# Minibinder mutations at the interface with YdbP

The target is the thioredoxin-like protein YdbP from Bacillus subtilis.

Target sequence: MKKITTNEQFNELIQSDKEIIVKFYADWCPDCTRMNMFIGDILEEYNQNDWYELNKDELPDLAEKYQVMGIPSLLIFKNGEKTAHLHSANAKTPEEVTEFLSEHIS

Starting binder sequence: DDEDELSEEDEEFLIEMLEIMAEKFEKAARESEELKRRYARAYVDWFVRYLGGDPRRVLRFLRRALRRFRDDERMRRFLEYLIRMLERDIRRQ

Folding the sequences together gives this model.
Amino acid sequence: MKKITTNEQFNELIQSDKEIIVKFYADWCPDCTRMNMFIGDILEEYNQNDWYELNKDELPDLAEKYQVMGIPSLLIFKNGEKTAHLHSANAKTPEEVTEFLSEHIS
Amino acid sequence: DDEDELSEEDEEFLIEMLEIMAEKFEKAARESEELKRRYARAYVDWFVRYLGGDPRRVLRFLRRALRRFRDDERMRRFLEYLIRMLERDIRRQ
Repeated sequence: MKKITTNEQFNELIQSDKEIIVKFYADWCPDCTRMNMFIGDILEEYNQNDWYELNKDELPDLAEKYQVMGIPSLLIFKNGEKTAHLHSANAKTPEEVTEFLSEHIS
Repeated sequence: DDEDELSEEDEEFLIEMLEIMAEKFEKAARESEELKRRYARAYVDWFVRYLGGDPRRVLRFLRRALRRFRDDERMRRFLEYLIRMLERDIRRQ
């Protein structure tokens, strides 16, 4: 995953006419660490999509804007708009993440 | 004969989590004591949730890990900090 470090970078990337996947995380987050341990196979399965990650402590305004209440969260963007949101309560296992992606990636 | 009923696979997973957490904890500790405490709080709480809400089970696991990593000063400092925090939590129950 490529890291987003500024609001400007984020705002440019979400304009993509293809669906992009953005993980919101924090360095302290054990569930984020757990996701990193299982996400590799999923990244390979969805290698046609662009994957990004964003540290919510570094970019708190974006977490607030998109109502990211817990972490990790996966958000899907297309044409400047959020099209899907996997809340952290539902992002605990590979199966939950894969189900979300299968429902929202076209 | 583990009282915790941890499989070898679960034990290996939790050890891997500890190694990653220790690195992050040490980075946080270099920044501030408050950040250090926040990271440790999140990690202890996570282990308690992972092991079924049983802080004594977590304590036993952390003590086993401490013995395993007794020659690794970074891991030893990290584990001792988590153990002290968890022991305080238990006493407050």

All structures and binding outcomes here are computed predictions, with no measurements behind them.

## Aromatic residues of both helices

The first design carries Y39T+W46F in binder helix 2. Tyr39 contacts target Asp27 and Trp28, while Trp46 rests against target Pro30 and hydrogen-bonds to target Asp31. In summary, the prediction is a large setback. The variant cannot be placed reliably on the target, and neither mutation can be blamed individually.

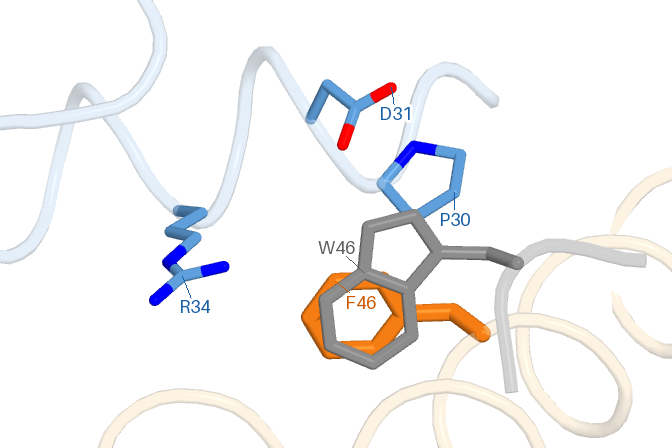
W46F beside target Pro30, Asp31 and Arg34, with the old side chain gray, the new one orange and target residues blue. Throughout, dashed lines are the polar contacts of just the one model drawn; the text goes by what most predictions agree on, which may be fewer bonds.

F13Y+Y39I alters Phe13, which lies against target Arg34 and Met37, and Tyr39, beside target Asp27 and Trp28. Per the model, the pair probably impairs recognition severely. No dependable binding mode emerges to explain why, and the starting binder remains the parent sequence.

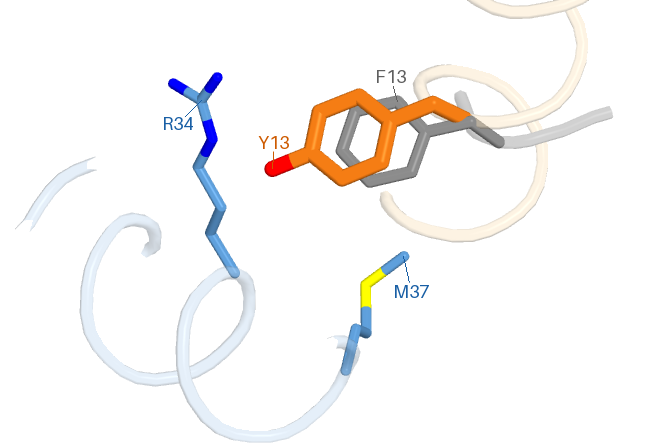
F13Y beside target Arg34 and Met37.

E34R+Y39T+Y43N replaces binder Glu34, which has no persistent target contact, Tyr39, beside target Asp27 and Trp28, and Tyr43, against target Pro30. The prediction reads as a gain for binding, and this design becomes the parent sequence. Thr39 still meets target Trp28, while Asn43 only grazes target Trp28 and Pro30. Binder Met17, Arg38 and Ala42 gain contacts with target Arg34, Trp28 and Pro30, respectively. Smaller side chains may let helix 2 settle closer, although no mutation is isolated.

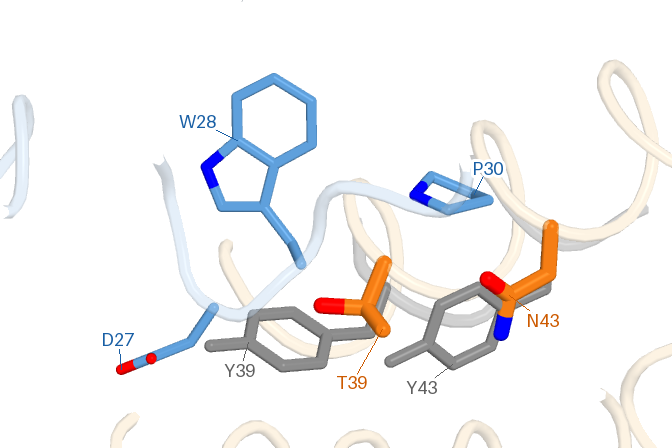
Y39T+Y43N beside target Asp27, Trp28 and Pro30.

## Around the target's Pro30 helix

M17L changes a helix 1 residue touching target Pro30, Thr33, Arg34 and Met37. With it applied, predicted binding is greatly reduced. The complex is too uncertain to interpret, though branched leucine may fit this background less well than flexible methionine.

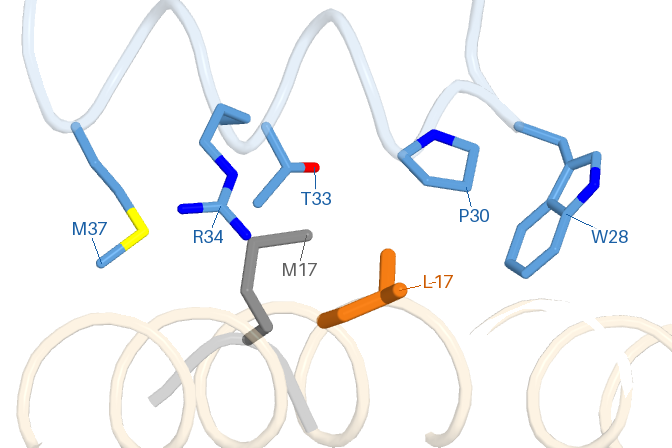
M17L beside target Pro30, Thr33, Arg34 and Met37.

W46F alone replaces the indole that contacts target Pro30 and hydrogen-bonds to target Asp31. The computed result is a gain over the parent sequence, and the mutation is kept. Phe46 loses the hydrogen bond but lies against target Pro30, Asp31 and Arg34. Binder Met21, Leu35 and Asn43 now engage target Thr33, Trp28 and Pro30, respectively, suggesting that the smaller ring seats both helices better. The contrast with Y39T+W46F suggests a dependence on E34R, Y43N or both.

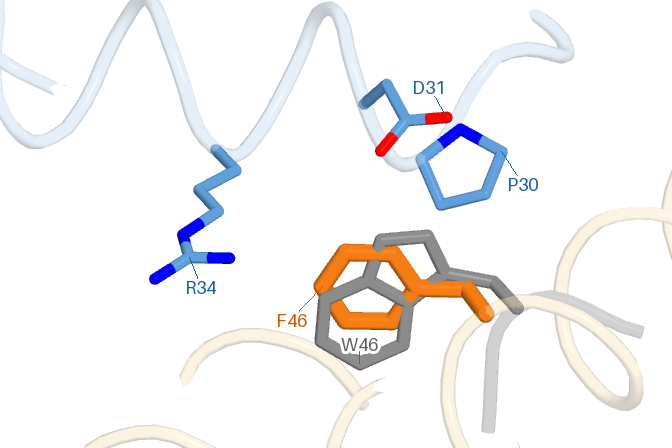
W46F beside target Pro30, Asp31 and Arg34.

F13M+M21Q+K24A alters Phe13, against target Arg34 and Met37, Met21, against target Pro30 and Thr33, and Lys24, salt-bridged to target Asp27. This binder is expected to bind less avidly than the parent sequence. Met13 keeps the same partners and Gln21 hydrogen-bonds to target Thr33, but Ala24 cannot form the salt bridge. Binder Leu35 and Tyr50 also lose target Trp28 and Arg34, respectively. These losses plausibly outweigh the new bond.

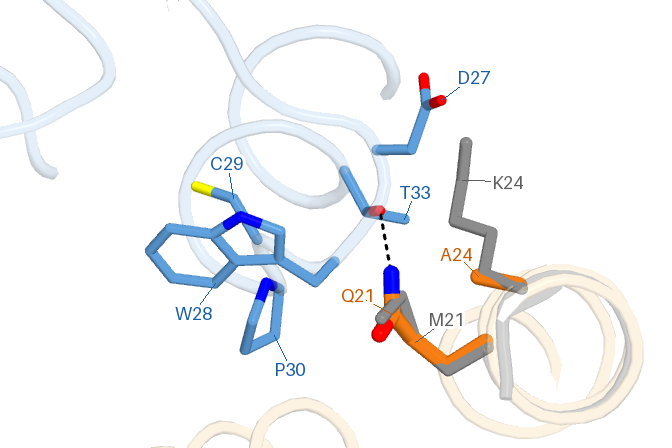
M21Q+K24A beside target Asp27, Pro30 and Thr33.

E3P+M17L changes Glu3, a loop residue without lasting target contact, and Met17, which touches target Pro30, Thr33, Arg34 and Met37. Overall, the prediction is an improvement, and both mutations are carried forward. Leu17 touches only target Thr33 and Met37, and binder Tyr50 loses target Arg34, so the contacts do not explain the gain. Since M17L fared badly earlier, its effect probably depends on binder Phe46, Pro3 or both.

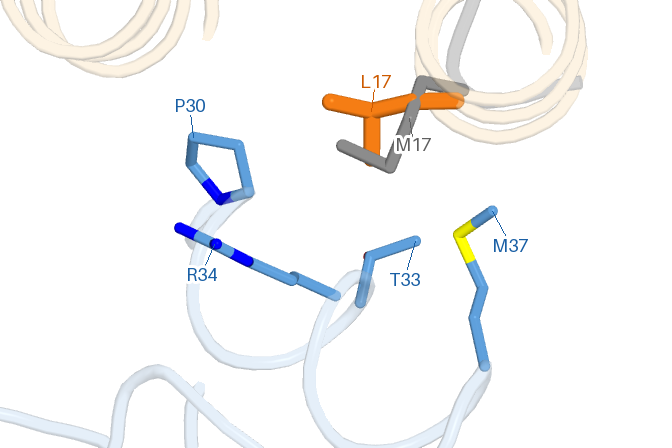
M17L beside target Pro30, Thr33, Arg34 and Met37.

F46W restores tryptophan where phenylalanine meets target Pro30, Asp31 and Arg34. Per the model, this probably impairs recognition severely. No reliable placement is found, but the result agrees with the earlier W46F gain: the larger ring appears to suit this reshaped interface poorly.

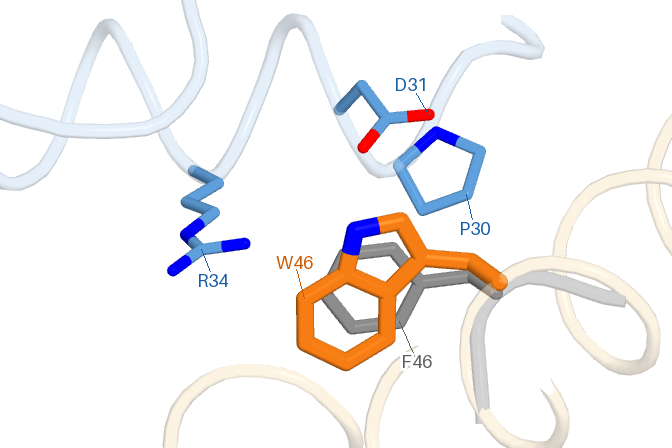
F46W overlaid on the parent sequence's pose, beside target Pro30, Asp31 and Arg34.

## Target Trp28 and the flanking aspartates

L35D+R38Y+R49A changes Leu35 and Arg38, both against target Trp28, and Arg49, which salt-bridges to target Asp31 near the like-charged target Lys92. The prediction amounts to a large loss for binding. Tyr38 still meets target Trp28, but Asp35 and Ala49 make no sustained contact. Losing a hydrophobic contact and a salt bridge probably costs more than relieving the repulsion returns.

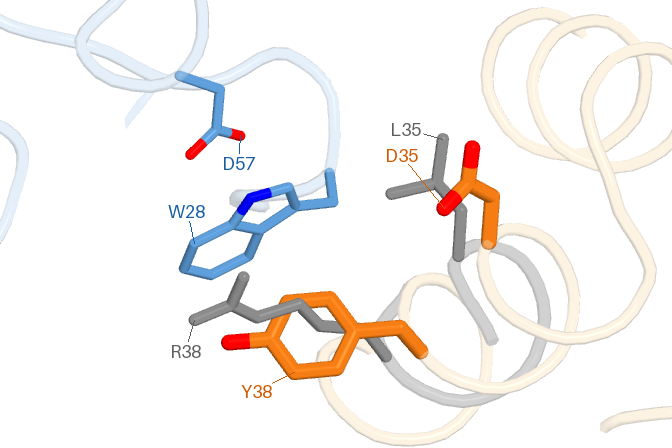
L35D+R38Y beside target Trp28 and Asp57.

F13I+M21R+K24Q replaces Phe13, against target Arg34 and Met37, Met21, against target Pro30 and Thr33, and Lys24, paired with target Asp27. With these applied, modelled binding falls sharply. Ile13 keeps the same partners, and Arg21 hydrogen-bonds to target Thr33 and the backbone of target Asp27 and Trp28. Target Trp28 gains binder Ala28 but loses binder Ala42, and Gln24 forms no salt bridge. That missing bridge and the cost of partly burying arginine may outweigh the added bonds.

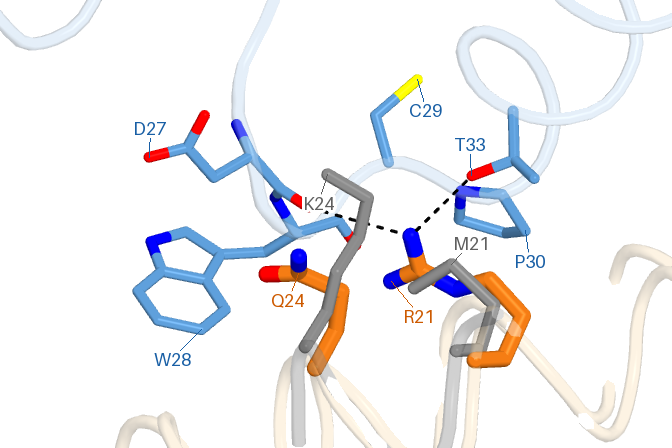
M21R+K24Q beside target Asp27, Trp28, Pro30 and Thr33.

L17M+R38F+F46E alters Leu17, against target Thr33 and Met37, Arg38, against target Trp28, and Phe46, against target Pro30, Asp31 and Arg34. The computed result is a large loss relative to the parent sequence, with no well-defined complex. Replacing a ring with a carboxylate near target Asp31 is a plausible cause, though it is not tested separately.

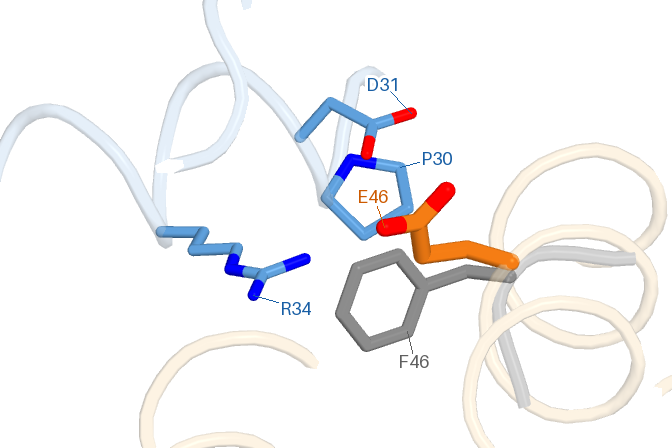
F46E overlaid on the parent sequence's pose, beside target Pro30, Asp31 and Arg34.

K24R+R49I changes Lys24 and Arg49, the salt-bridge partners of target Asp27 and Asp31, respectively. This binder is predicted to bind far less avidly than the parent sequence. Its position on the target is unresolved. Isoleucine cannot pair with aspartate, which may contribute.

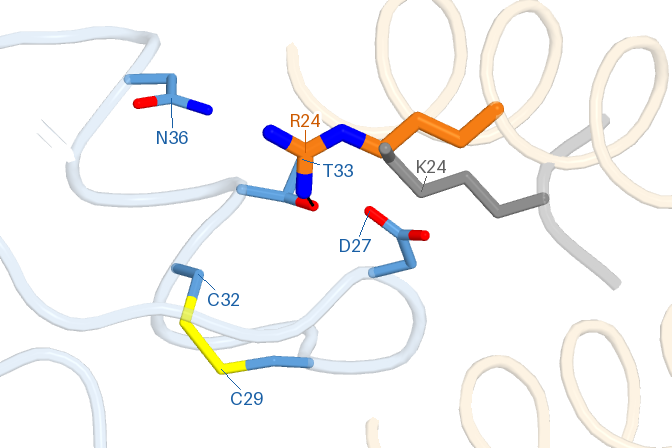
K24R beside target Asp27, Thr33 and Asn36.

## The hydrophobic face and its rim

E16D+I20Q+K24R alters Glu16, against target Met37, Ile20, against target Thr33 and Met37, and Lys24, paired with target Asp27. In summary, a major setback is predicted. Arg24 keeps the salt bridge and hydrogen-bonds to target Thr33, and binder Lys27 also pairs with target Asp27. Gln20 retains its neighbors, but Asp16 scarcely reaches target Met37, and binder Met21 and Asn43 lose target Thr33 and Pro30, respectively. Extra polar bonds apparently fail to compensate for poorer nonpolar packing.

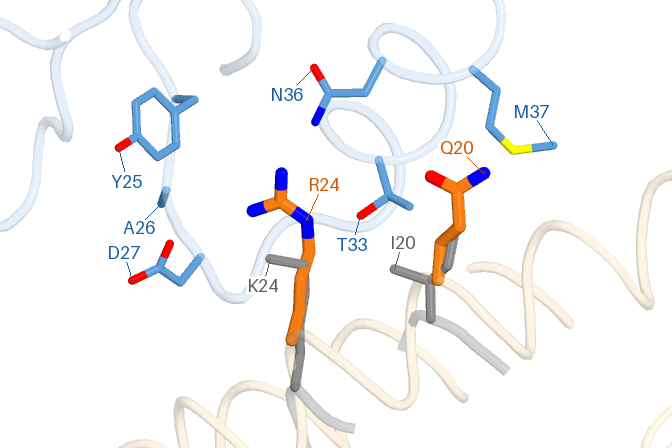
I20Q+K24R beside target Asp27, Thr33 and Met37.

K24A+F46W replaces Lys24, paired with target Asp27, and Phe46, against target Pro30, Asp31 and Arg34. Per the model, recognition is probably much impaired, and no trustworthy arrangement results. F46W alone already produces a large predicted loss, so this design says little about Ala24.

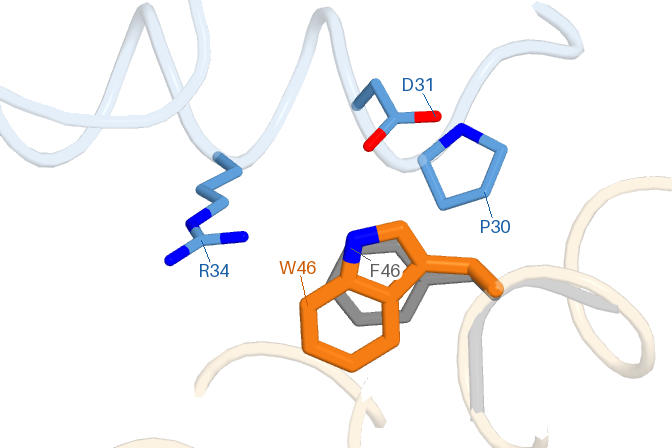
F46W overlaid on the parent sequence's pose, beside target Pro30, Asp31 and Arg34.

I20V+N43S shortens Ile20, against target Thr33 and Met37, and Asn43, against target Pro30. The prediction reads as a large loss for binding. The smaller side chains may leave gaps, but no reliable complex is available to confirm this.

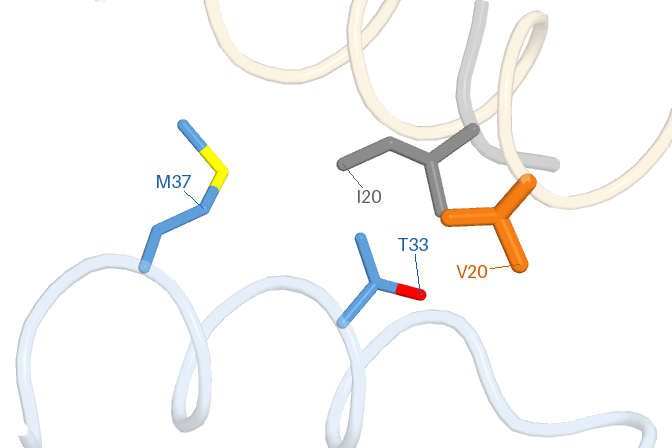
I20V beside target Thr33 and Met37.

M21L+L35A changes Met21, against target Pro30 and Thr33, and Leu35, against target Trp28. With both applied, predicted binding is greatly reduced. Leu21 keeps the same partners, but Ala35 has no steady hold on the target. Binder Lys24 also loses its salt bridge, and binder Asn43 loses target Pro30. Either mutation may shift how the helices sit.

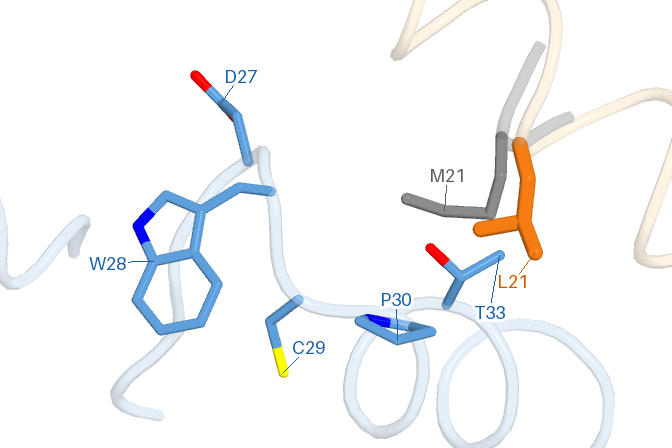
M21L beside target Asp27, Pro30 and Thr33.

## The whole interface

The best design carries E3P+M17L+E34R+Y39T+Y43N+W46F. It is predicted to be a far better binder than the starting sequence, and its interface is modelled with confidence.

Best binder sequence: DDPDELSEEDEEFLIELLEIMAEKFEKAARESERLKRRTARANVDFFVRYLGGDPRRVLRFLRRALRRFRDDERMRRFLEYLIRMLERDIRRQ

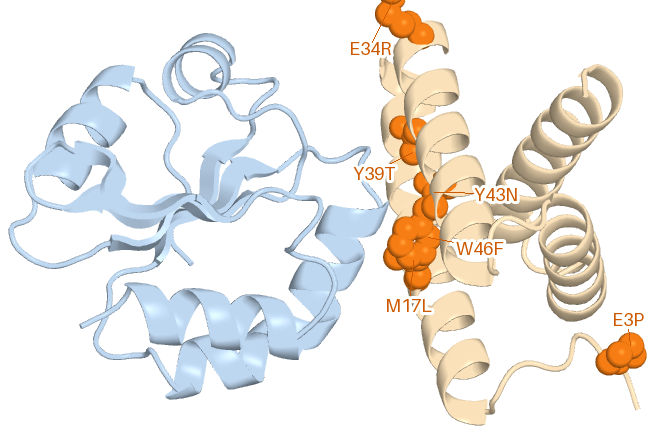
The whole complex, with the target pale blue, the binder pale orange and side chains that differ from the start as orange spheres.

The predictions favor a hydrophobic helix 1 face, with binder Phe13, Leu17, Ile20 and Met21 covering target Pro30, Thr33, Arg34 and Met37. On binder helix 2, they favor phenylalanine over tryptophan at position 46, compact Thr39, Ala42 and Asn43 near target Trp28 and Pro30, and Leu35 and Arg38 long enough to reach target Trp28. Basic binder residues Lys24 and Arg49 complement target Asp27 and Asp31.

The predictions disfavor designs that remove these salt bridges, shorten binder Ile20 or Leu35, or put polar or charged groups at binder positions 20, 21, 35 or 46, even when new hydrogen bonds form. Most of these preferences rest on combined mutations, and Leu17 and Phe46 are favored only in certain backgrounds, so each substitution is best judged together with the rest of the sequence.